# A Greasy Surface with a Basic Rim: Reading a Helical Binder's Interface

This site poses a mixed chemical problem. Its centre is a patch of phenylalanine, leucine and isoleucine, which offers nonpolar contact. Around it sit arginine, lysine and histidine, which carry positive charge or can form hydrogen bonds. A binder has to come to terms with both.

The target is a phosphodiester glycosidase domain-containing protein from Paludibacter. The binder is a 70-residue helical miniprotein that uses its helix 1, the loop after it and helix 4. Every structure and every verdict below is a computed view of the interface, not a laboratory result.

Target sequence: MLRLTTIFLLCIFGFHFSTAQELKPDFRLPSIGKWLEKRDGAPANWLGKKFQHKELREPINVVIIDPFAKSKEEAINKLMAECKKHGYKDKIGHSSGYCAELDSTRLSQLPGEHKRALANKGFIRTNNHGRILGPEFFDGKYIFVGAFSREAFQLFTKAHHAYRSFLIARNDFCQKLSKGETYKIVGQYNLGNNINTNDVTTGDHDGRAILLFANR

Starting binder sequence: SEAFARKAHRSIVDRLYEYEFISKQEYDDLRRIGRERTPRESFAALRRVAAANGPDAAKVLETLIDYAFQ

Co-folded model of the target and the binder:
Amino acid sequence: MLRLTTIFLLCIFGFHFSTAQELKPDFRLPSIGKWLEKRDGAPANWLGKKFQHKELREPINVVIIDPFAKSKEEAINKLMAECKKHGYKDKIGHSSGYCAELDSTRLSQLPGEHKRALANKGFIRTNNHGRILGPEFFDGKYIFVGAFSREAFQLFTKAHHAYRSFLIARNDFCQKLSKGETYKIVGQYNLGNNINTNDVTTGDHDGRAILLFANR
Amino acid sequence: SEAFARKAHRSIVDRLYEYEFISKQEYDDLRRIGRERTPRESFAALRRVAAANGPDAAKVLETLIDYAFQ
Repeated sequence: MLRLTTIFLLCIFGFHFSTAQELKPDFRLPSIGKWLEKRDGAPANWLGKKFQHKELREPINVVIIDPFAKSKEEAINKLMAECKKHGYKDKIGHSSGYCAELDSTRLSQLPGEHKRALANKGFIRTNNHGRILGPEFFDGKYIFVGAFSREAFQLFTKAHHAYRSFLIARNDFCQKLSKGETYKIVGQYNLGNNINTNDVTTGDHDGRAILLFANR
Repeated sequence: SEAFARKAHRSIVDRLYEYEFISKQEYDDLRRIGRERTPRESFAALRRVAAANGPDAAKVLETLIDYAFQ
């Protein structure tokens, strides 16, 4: 009864959580940007390739919160080790230089020699891949955002890395990461970042990010 | 065939540029070489440019060549 009222108030203020048991009364998130961004700050658009004759816009669809790491470096190293452990490894063959926004802070892709994508398969196969950006320290916790998508490789077509899904990749990544003891899925966060106009689409994206919390 | 080899070269050069392994100047040069030289010469130039851009560029190039011709 009390938790239903709390959830309703959070929705009114644009702060949405699906599990109230893990929320403190003063729990807060910064304003999370809707889009993966190119190096110049424009929304990422699948390298200018169309989907169903529309501009494809790439949404933020994962948020990862770590209230336990004692440094930025610890938060990054913990997350990257868990991604690798669960089959999402730094792979060559993807574009680089993407950014995201968190409040007024522009987040870069996680440090790495090439700042490429994390992927579950090699780039010449149909694969799930994504980019993790951040972290930013906010209200006692490190916050990362991510943009995950599924693509098929097609060397000889105009759509040489054909869009397949945002949902399949988001769900697979978060489910795999949550199988360990380090991160858990705690709900979804409504970003309202799904578009389907005559000119622009976010494909199968549902406007929500999966919210992951570190357990330790 | 020569026609297929030229198509594969063009497609691979496009992918290396899109993946940011080669510069705009290198891209323009390799596209010109692909039009003006034989496929053998064009792939030799492509291998030299990729190697000059580091081991990851060279590895991606060989992966793409294997994919295209196998």

Each variant is built on the current lead, and replaces it only if predicted to bind better.

## Helix 1 and helix 4 across the patch

A8L/E18H in the binder: likely on par with the starting design, which remains the current lead. Binder Ala8 touches target Phe156, and Leu8 adds Leu155. Binder Glu18 pairs with target Lys49 and hydrogen-bonds to His160, whereas His18 rests only against Lys158. Added nonpolar contact may offset the lost charge pair, but the two mutations are not separated.

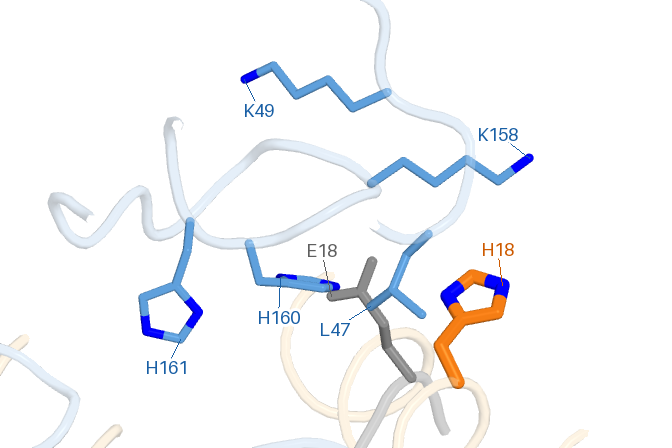
E18H in close-up, with the old side chain in gray, the new one in orange and target residues Leu47, Lys49, Lys158, His160 and His161 in blue. The close-ups each come from a single predicted structure, whose polar contacts are dashed; the discussion ignores those that don't recur across predictions.

With L64A, on helix 4, the binder's predicted grip on the target loosens, and the mutation is dropped. Leu64 lies against target Phe123 and Phe153; Ala64 has no reliably modelled contacts. Alanine is probably too small to fill the space beside two aromatic rings.

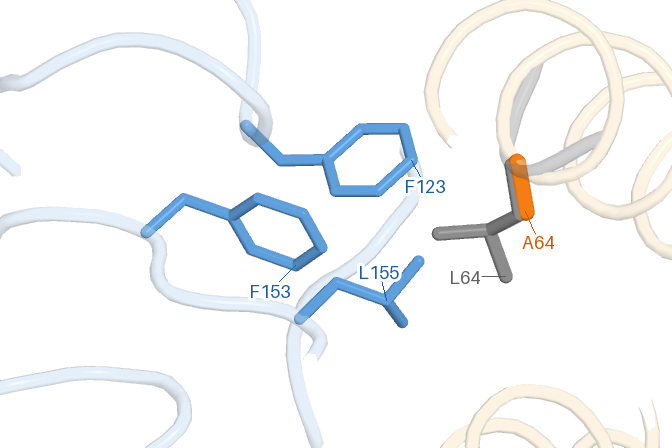
L64A laid onto the earlier design's pose, near target residues Phe123, Phe153 and Leu155.

## The Leu155 face of helix 1

Predicted binding to the target, given S11A/Y19F, rises, and this variant becomes the current lead. Ala11 keeps the contacts of Ser11 with target Leu155 and Phe156. Tyr19 touches Gly93, His94 and Phe123; Phe19 keeps His94 and meets Leu47, Ser95 and His161 instead, while its backbone hydrogen bond to Arg116 persists. Both mutations remove a hydroxyl, which may suit the nonpolar surroundings, though neither can be credited alone.

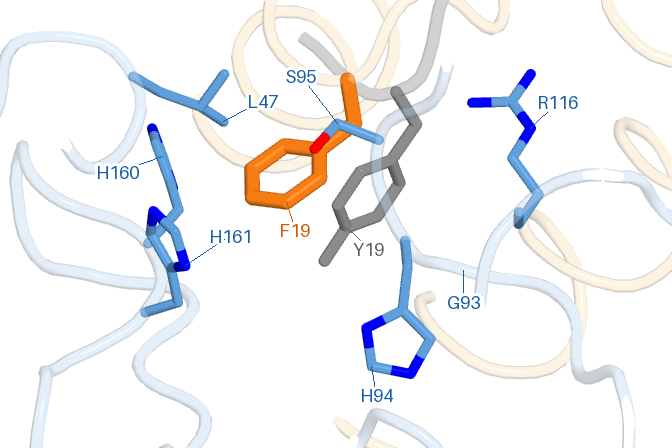
Y19F in close-up, with target residues Leu47, Gly93, His94, Ser95, Arg116, His160 and His161.

I12V is expected to weaken the complex with the target, so Ile12 stays. This helix 1 residue has one partner, target Leu155, and Val12 makes only marginal contact with it. The likely reason is size: valine is one carbon shorter.

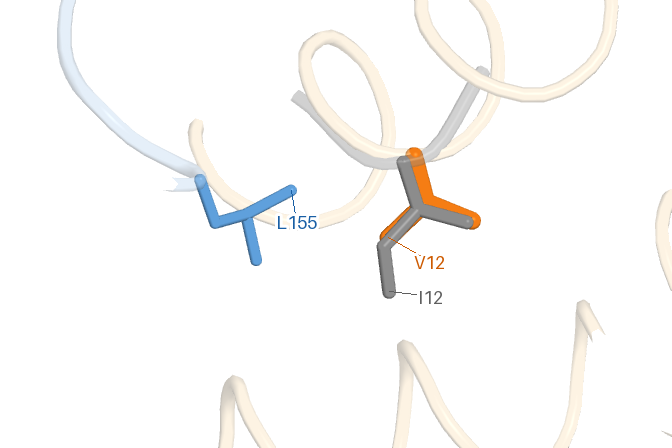
I12V in close-up, beside target residue Leu155.

The A11G variant is predicted to show much weaker binding than the current lead, which is kept. Ala11 touches target Leu155 and Phe156, and Gly11 has no reliably modelled contacts. Glycine lacks a side chain and tends to loosen helices, which plausibly accounts for the large loss.

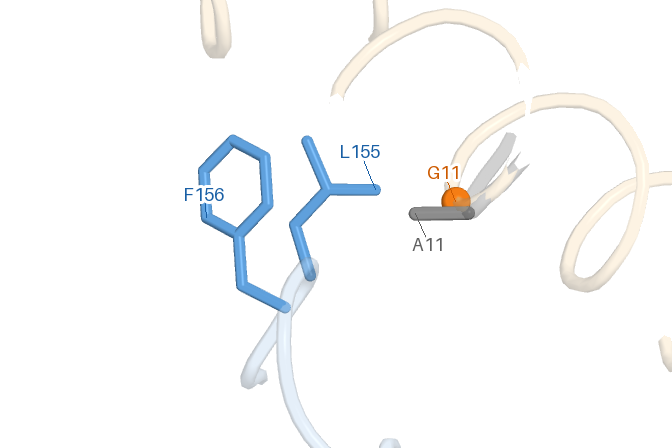
A11G in close-up, with target residues Leu155 and Phe156.

## The end of helix 1 and the loop

F19M/F21R in the binder: likely a poorer binder than the current lead, and not adopted. Met19 exchanges Phe19's contacts with target Leu47, His94, Ser95 and His161 for Gly93 and Phe123, and the backbone hydrogen bond to Arg116 disappears. In the loop, Phe21 sits against Gly93 and Arg116, while Arg21 has only faint contacts there and with Ile92 and His114. Placing a positive charge near Arg116 may hurt, but the pair hides each mutation's share.

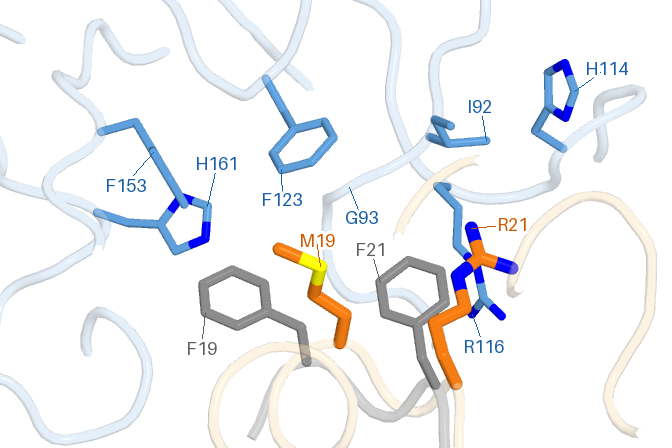
F19M and F21R in close-up, with target residues Ile92, Gly93, His114, Arg116, Phe123, Phe153 and His161.

With F4M, the predicted grip of the binder on the target again loosens, and Phe4 is retained. Near the start of helix 1, Phe4 lies against target Phe156; Met4 hardly reaches it. Losing an aromatic partner for Phe156 is a plausible cause. Elsewhere, binder Arg15 gains a hydrogen bond to the backbone of target Leu155, but binder Glu20 loses its salt bridge with target Arg39.

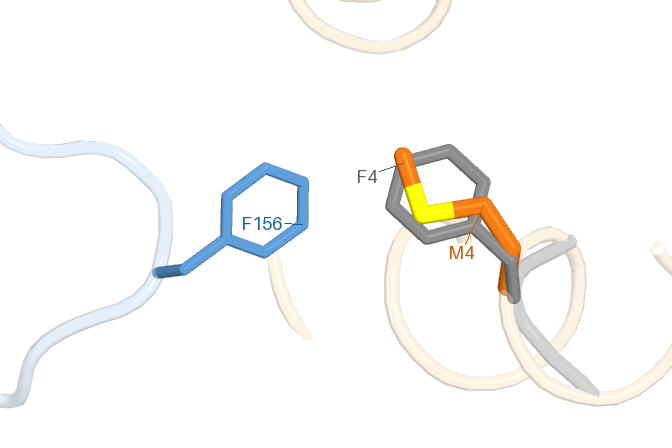
F4M in close-up, beside target residue Phe156.

Given F21H, predicted binding to the target rises, and the variant becomes the current lead. Phe21 touches target Gly93 and Arg116; His21 rests against Lys115 instead. A more polar ring may suit this basic edge better, though the contacts alone do not explain the gain.

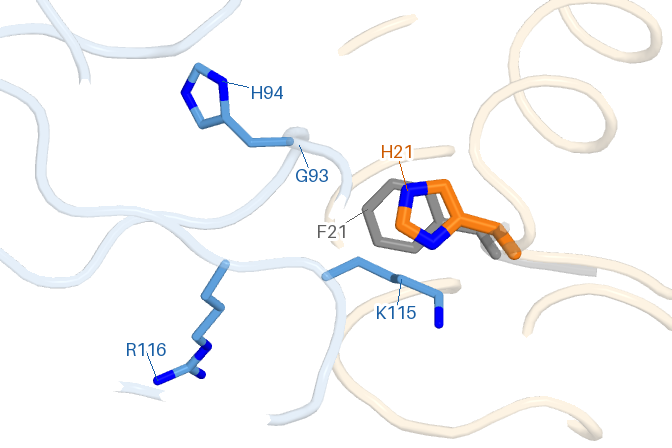
F21H in close-up, with target residues Gly93, His94, Lys115 and Arg116.

## Helix 4 and Arg15 opposite the aromatic core

K59Y is expected to weaken the complex with the target, and Lys59 stays. Both Lys59 and Tyr59 touch target Ile92, so the direct contact does not explain the result. The surroundings shift: binder Phe19 gains Gly93 and Phe123 but loses Leu47, and Glu20 gains a hydrogen bond to Ser96. Binder Arg15 loses its hydrogen bond to the backbone of Gly93 and its contact with Phe123, which may contribute.

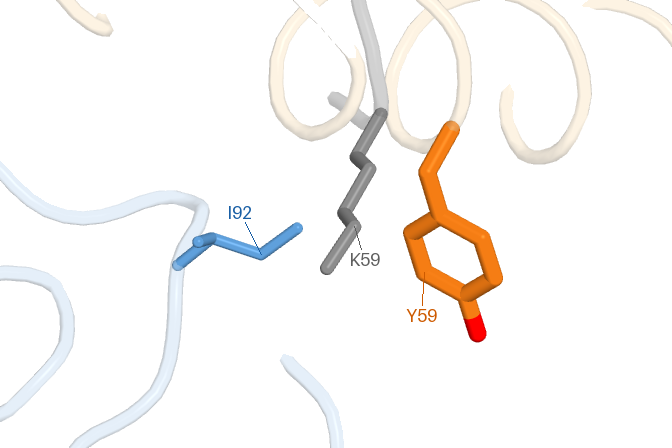
K59Y in close-up, beside target residue Ile92.

The Y67I variant is predicted to show much weaker binding than the current lead, and is set aside. Tyr67 touches target Ile124, Phe153 and Leu155; Ile67 keeps the first and last but loses Phe153. The missing aromatic ring is a reasonable suspect. Arg15 and Phe19 also shift their contacts, much as they do with K59Y.

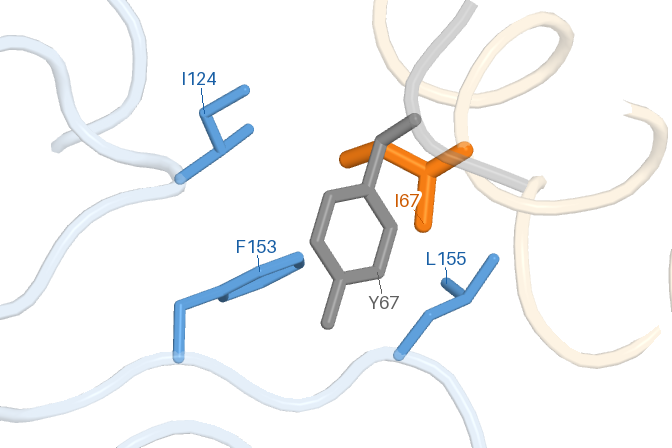
Y67I in close-up, with target residues Ile124, Phe153 and Leu155.

R15L/V60W in the binder: likely a far poorer binder than the current lead, which is unchanged. Arg15 hydrogen-bonds to the backbone of target Gly93 and lies against Phe123 and His160; Val60 touches Ile92 and Phe123. Neither replacement has reliably modelled contacts. Leucine cannot replace arginine's hydrogen bond, and tryptophan may be too bulky, but the shares remain unknown.

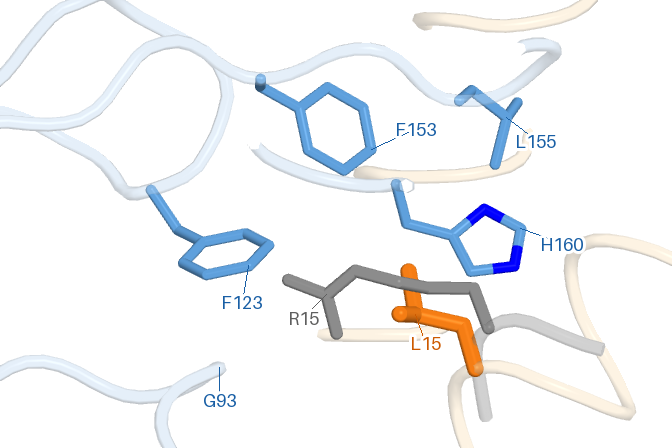
R15L in close-up, with target residues Gly93, Phe123, Phe153, Leu155 and His160.

With H21F/V60A, the binder's grip on the target is predicted to loosen, and neither mutation is kept. Phe21 leaves target Lys115 for Ile92, and Ala60 retains only faint contact with Ile92 and Phe123. Alanine's smaller size probably costs nonpolar contact, although restoring Phe21 may also matter.

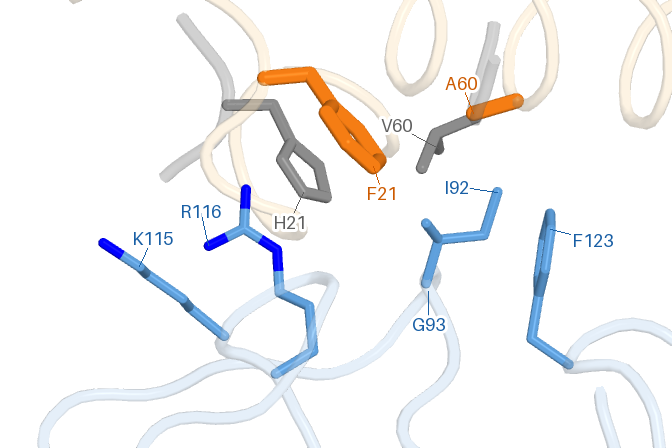
V60A and H21F in close-up, with target residues Ile92, Gly93, Lys115, Arg116 and Phe123.

Predicted binding to the target, given R15Q/L64R, drops sharply, and the current lead stands. Gln15 and Arg64 both lack reliably modelled contacts. Arg64 would put a charge where Leu64 meets target Phe123 and Phe153, a likely penalty, but the loss of Arg15 is tested in the same variant.

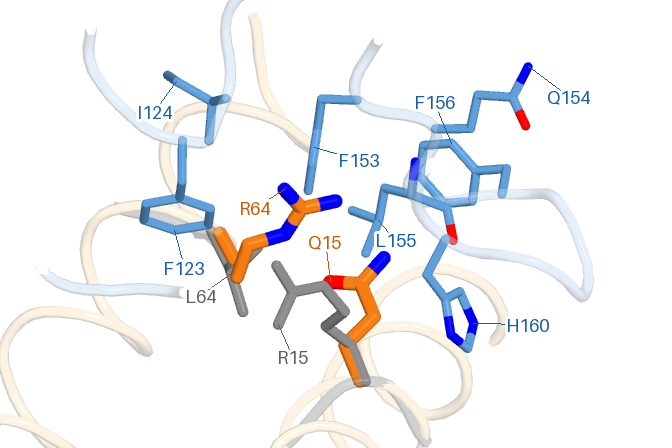
R15Q and L64R laid onto the earlier design's pose, near target residues Phe123, Ile124, Phe153, Gln154, Leu155, Phe156 and His160.

Y67D is expected to weaken the complex with the target, so Tyr67 remains. Asp67 has only slight contact with target Ile124, Phe153 and Leu155, consistent with losing a large aromatic side chain. The predicted loss is nevertheless smaller than with Y67I, which these contacts do not explain.

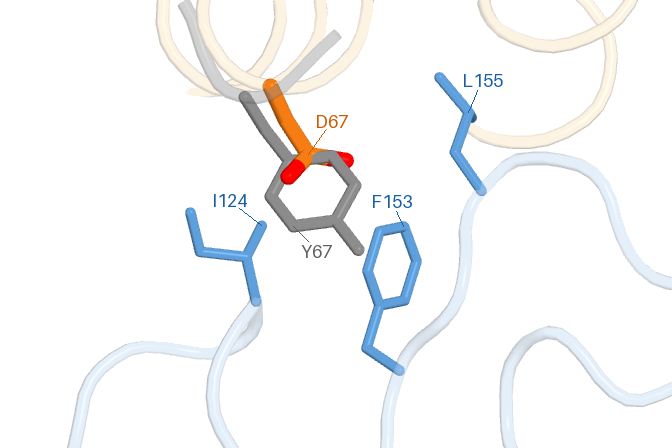
Y67D in close-up, with target residues Ile124, Phe153 and Leu155.

## The Lys49 edge

The E18L variant is predicted to show much stronger binding than the current lead, and replaces it. Glu18 forms a salt bridge with target Lys49 and a hydrogen bond to His160. Leu18 gives up both, but lies against Leu47, Lys49 and His160, while binder Arg15 gains contact with Phe153. Nonpolar contact appears to be worth more here than the charge pair.

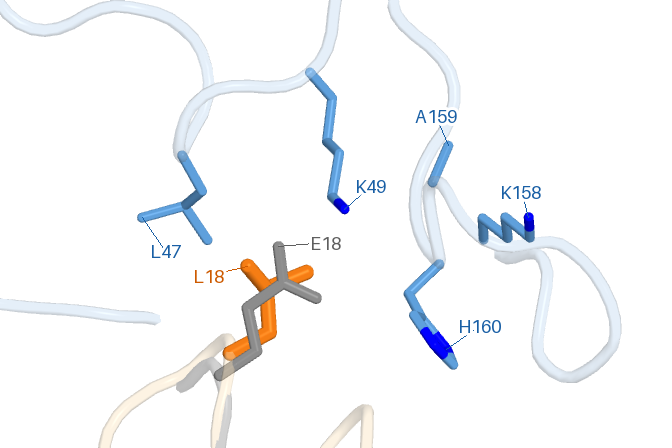
E18L in close-up, with target residues Leu47, Lys49, Lys158, Ala159 and His160.

The overall best design therefore carries S11A, E18L, Y19F and F21H, and is predicted to bind far better than the starting design.

Final binder sequence: SEAFARKAHRAIVDRLYLFEHISKQEYDDLRRIGRERTPRESFAALRRVAAANGPDAAKVLETLIDYAFQ

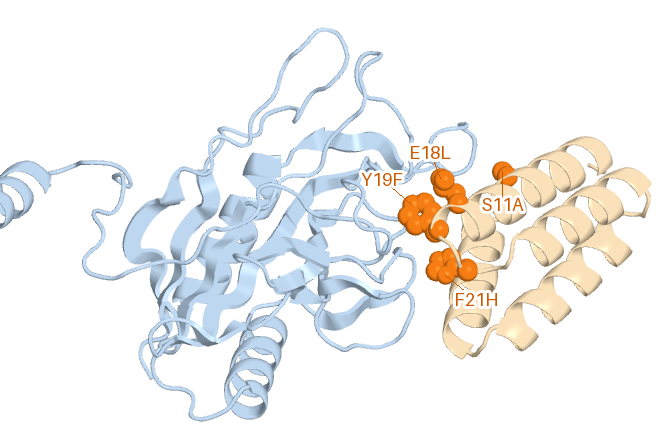
The whole final complex, with the target in pale blue, the binder in pale orange and the side chains that differ from the start as orange spheres.

## What this target wants from a binder

The predictions favor a nonpolar helix 1 against the target's Leu155 and Phe156: an aromatic Phe4, a full-sized Ile12, and a small Ala11 that should not shrink to glycine. At position 18, leucine across Leu47, Lys49 and His160 is favored over glutamate, even at the cost of a salt bridge. Phe19 looks suitable, but it was tested only alongside other mutations.

On helix 4, the predictions favor Leu64 against Phe123 and Phe153, and Tyr67 across Ile124, Phe153 and Leu155. Trimming either is best avoided, as is a charge at position 67. Lys59 is preferred to tyrosine, for reasons the contacts leave open.

Other lessons are less certain. Arg15 and Val60 seem worth keeping, yet each was changed only in pairs. In the loop, histidine at position 21 is favored over phenylalanine, while arginine there is doubtful, having been tried only with F19M. Overall, the predictions favor filling the greasy centre with well-sized nonpolar and aromatic side chains, and keeping polar groups for the basic rim where they do not displace that contact.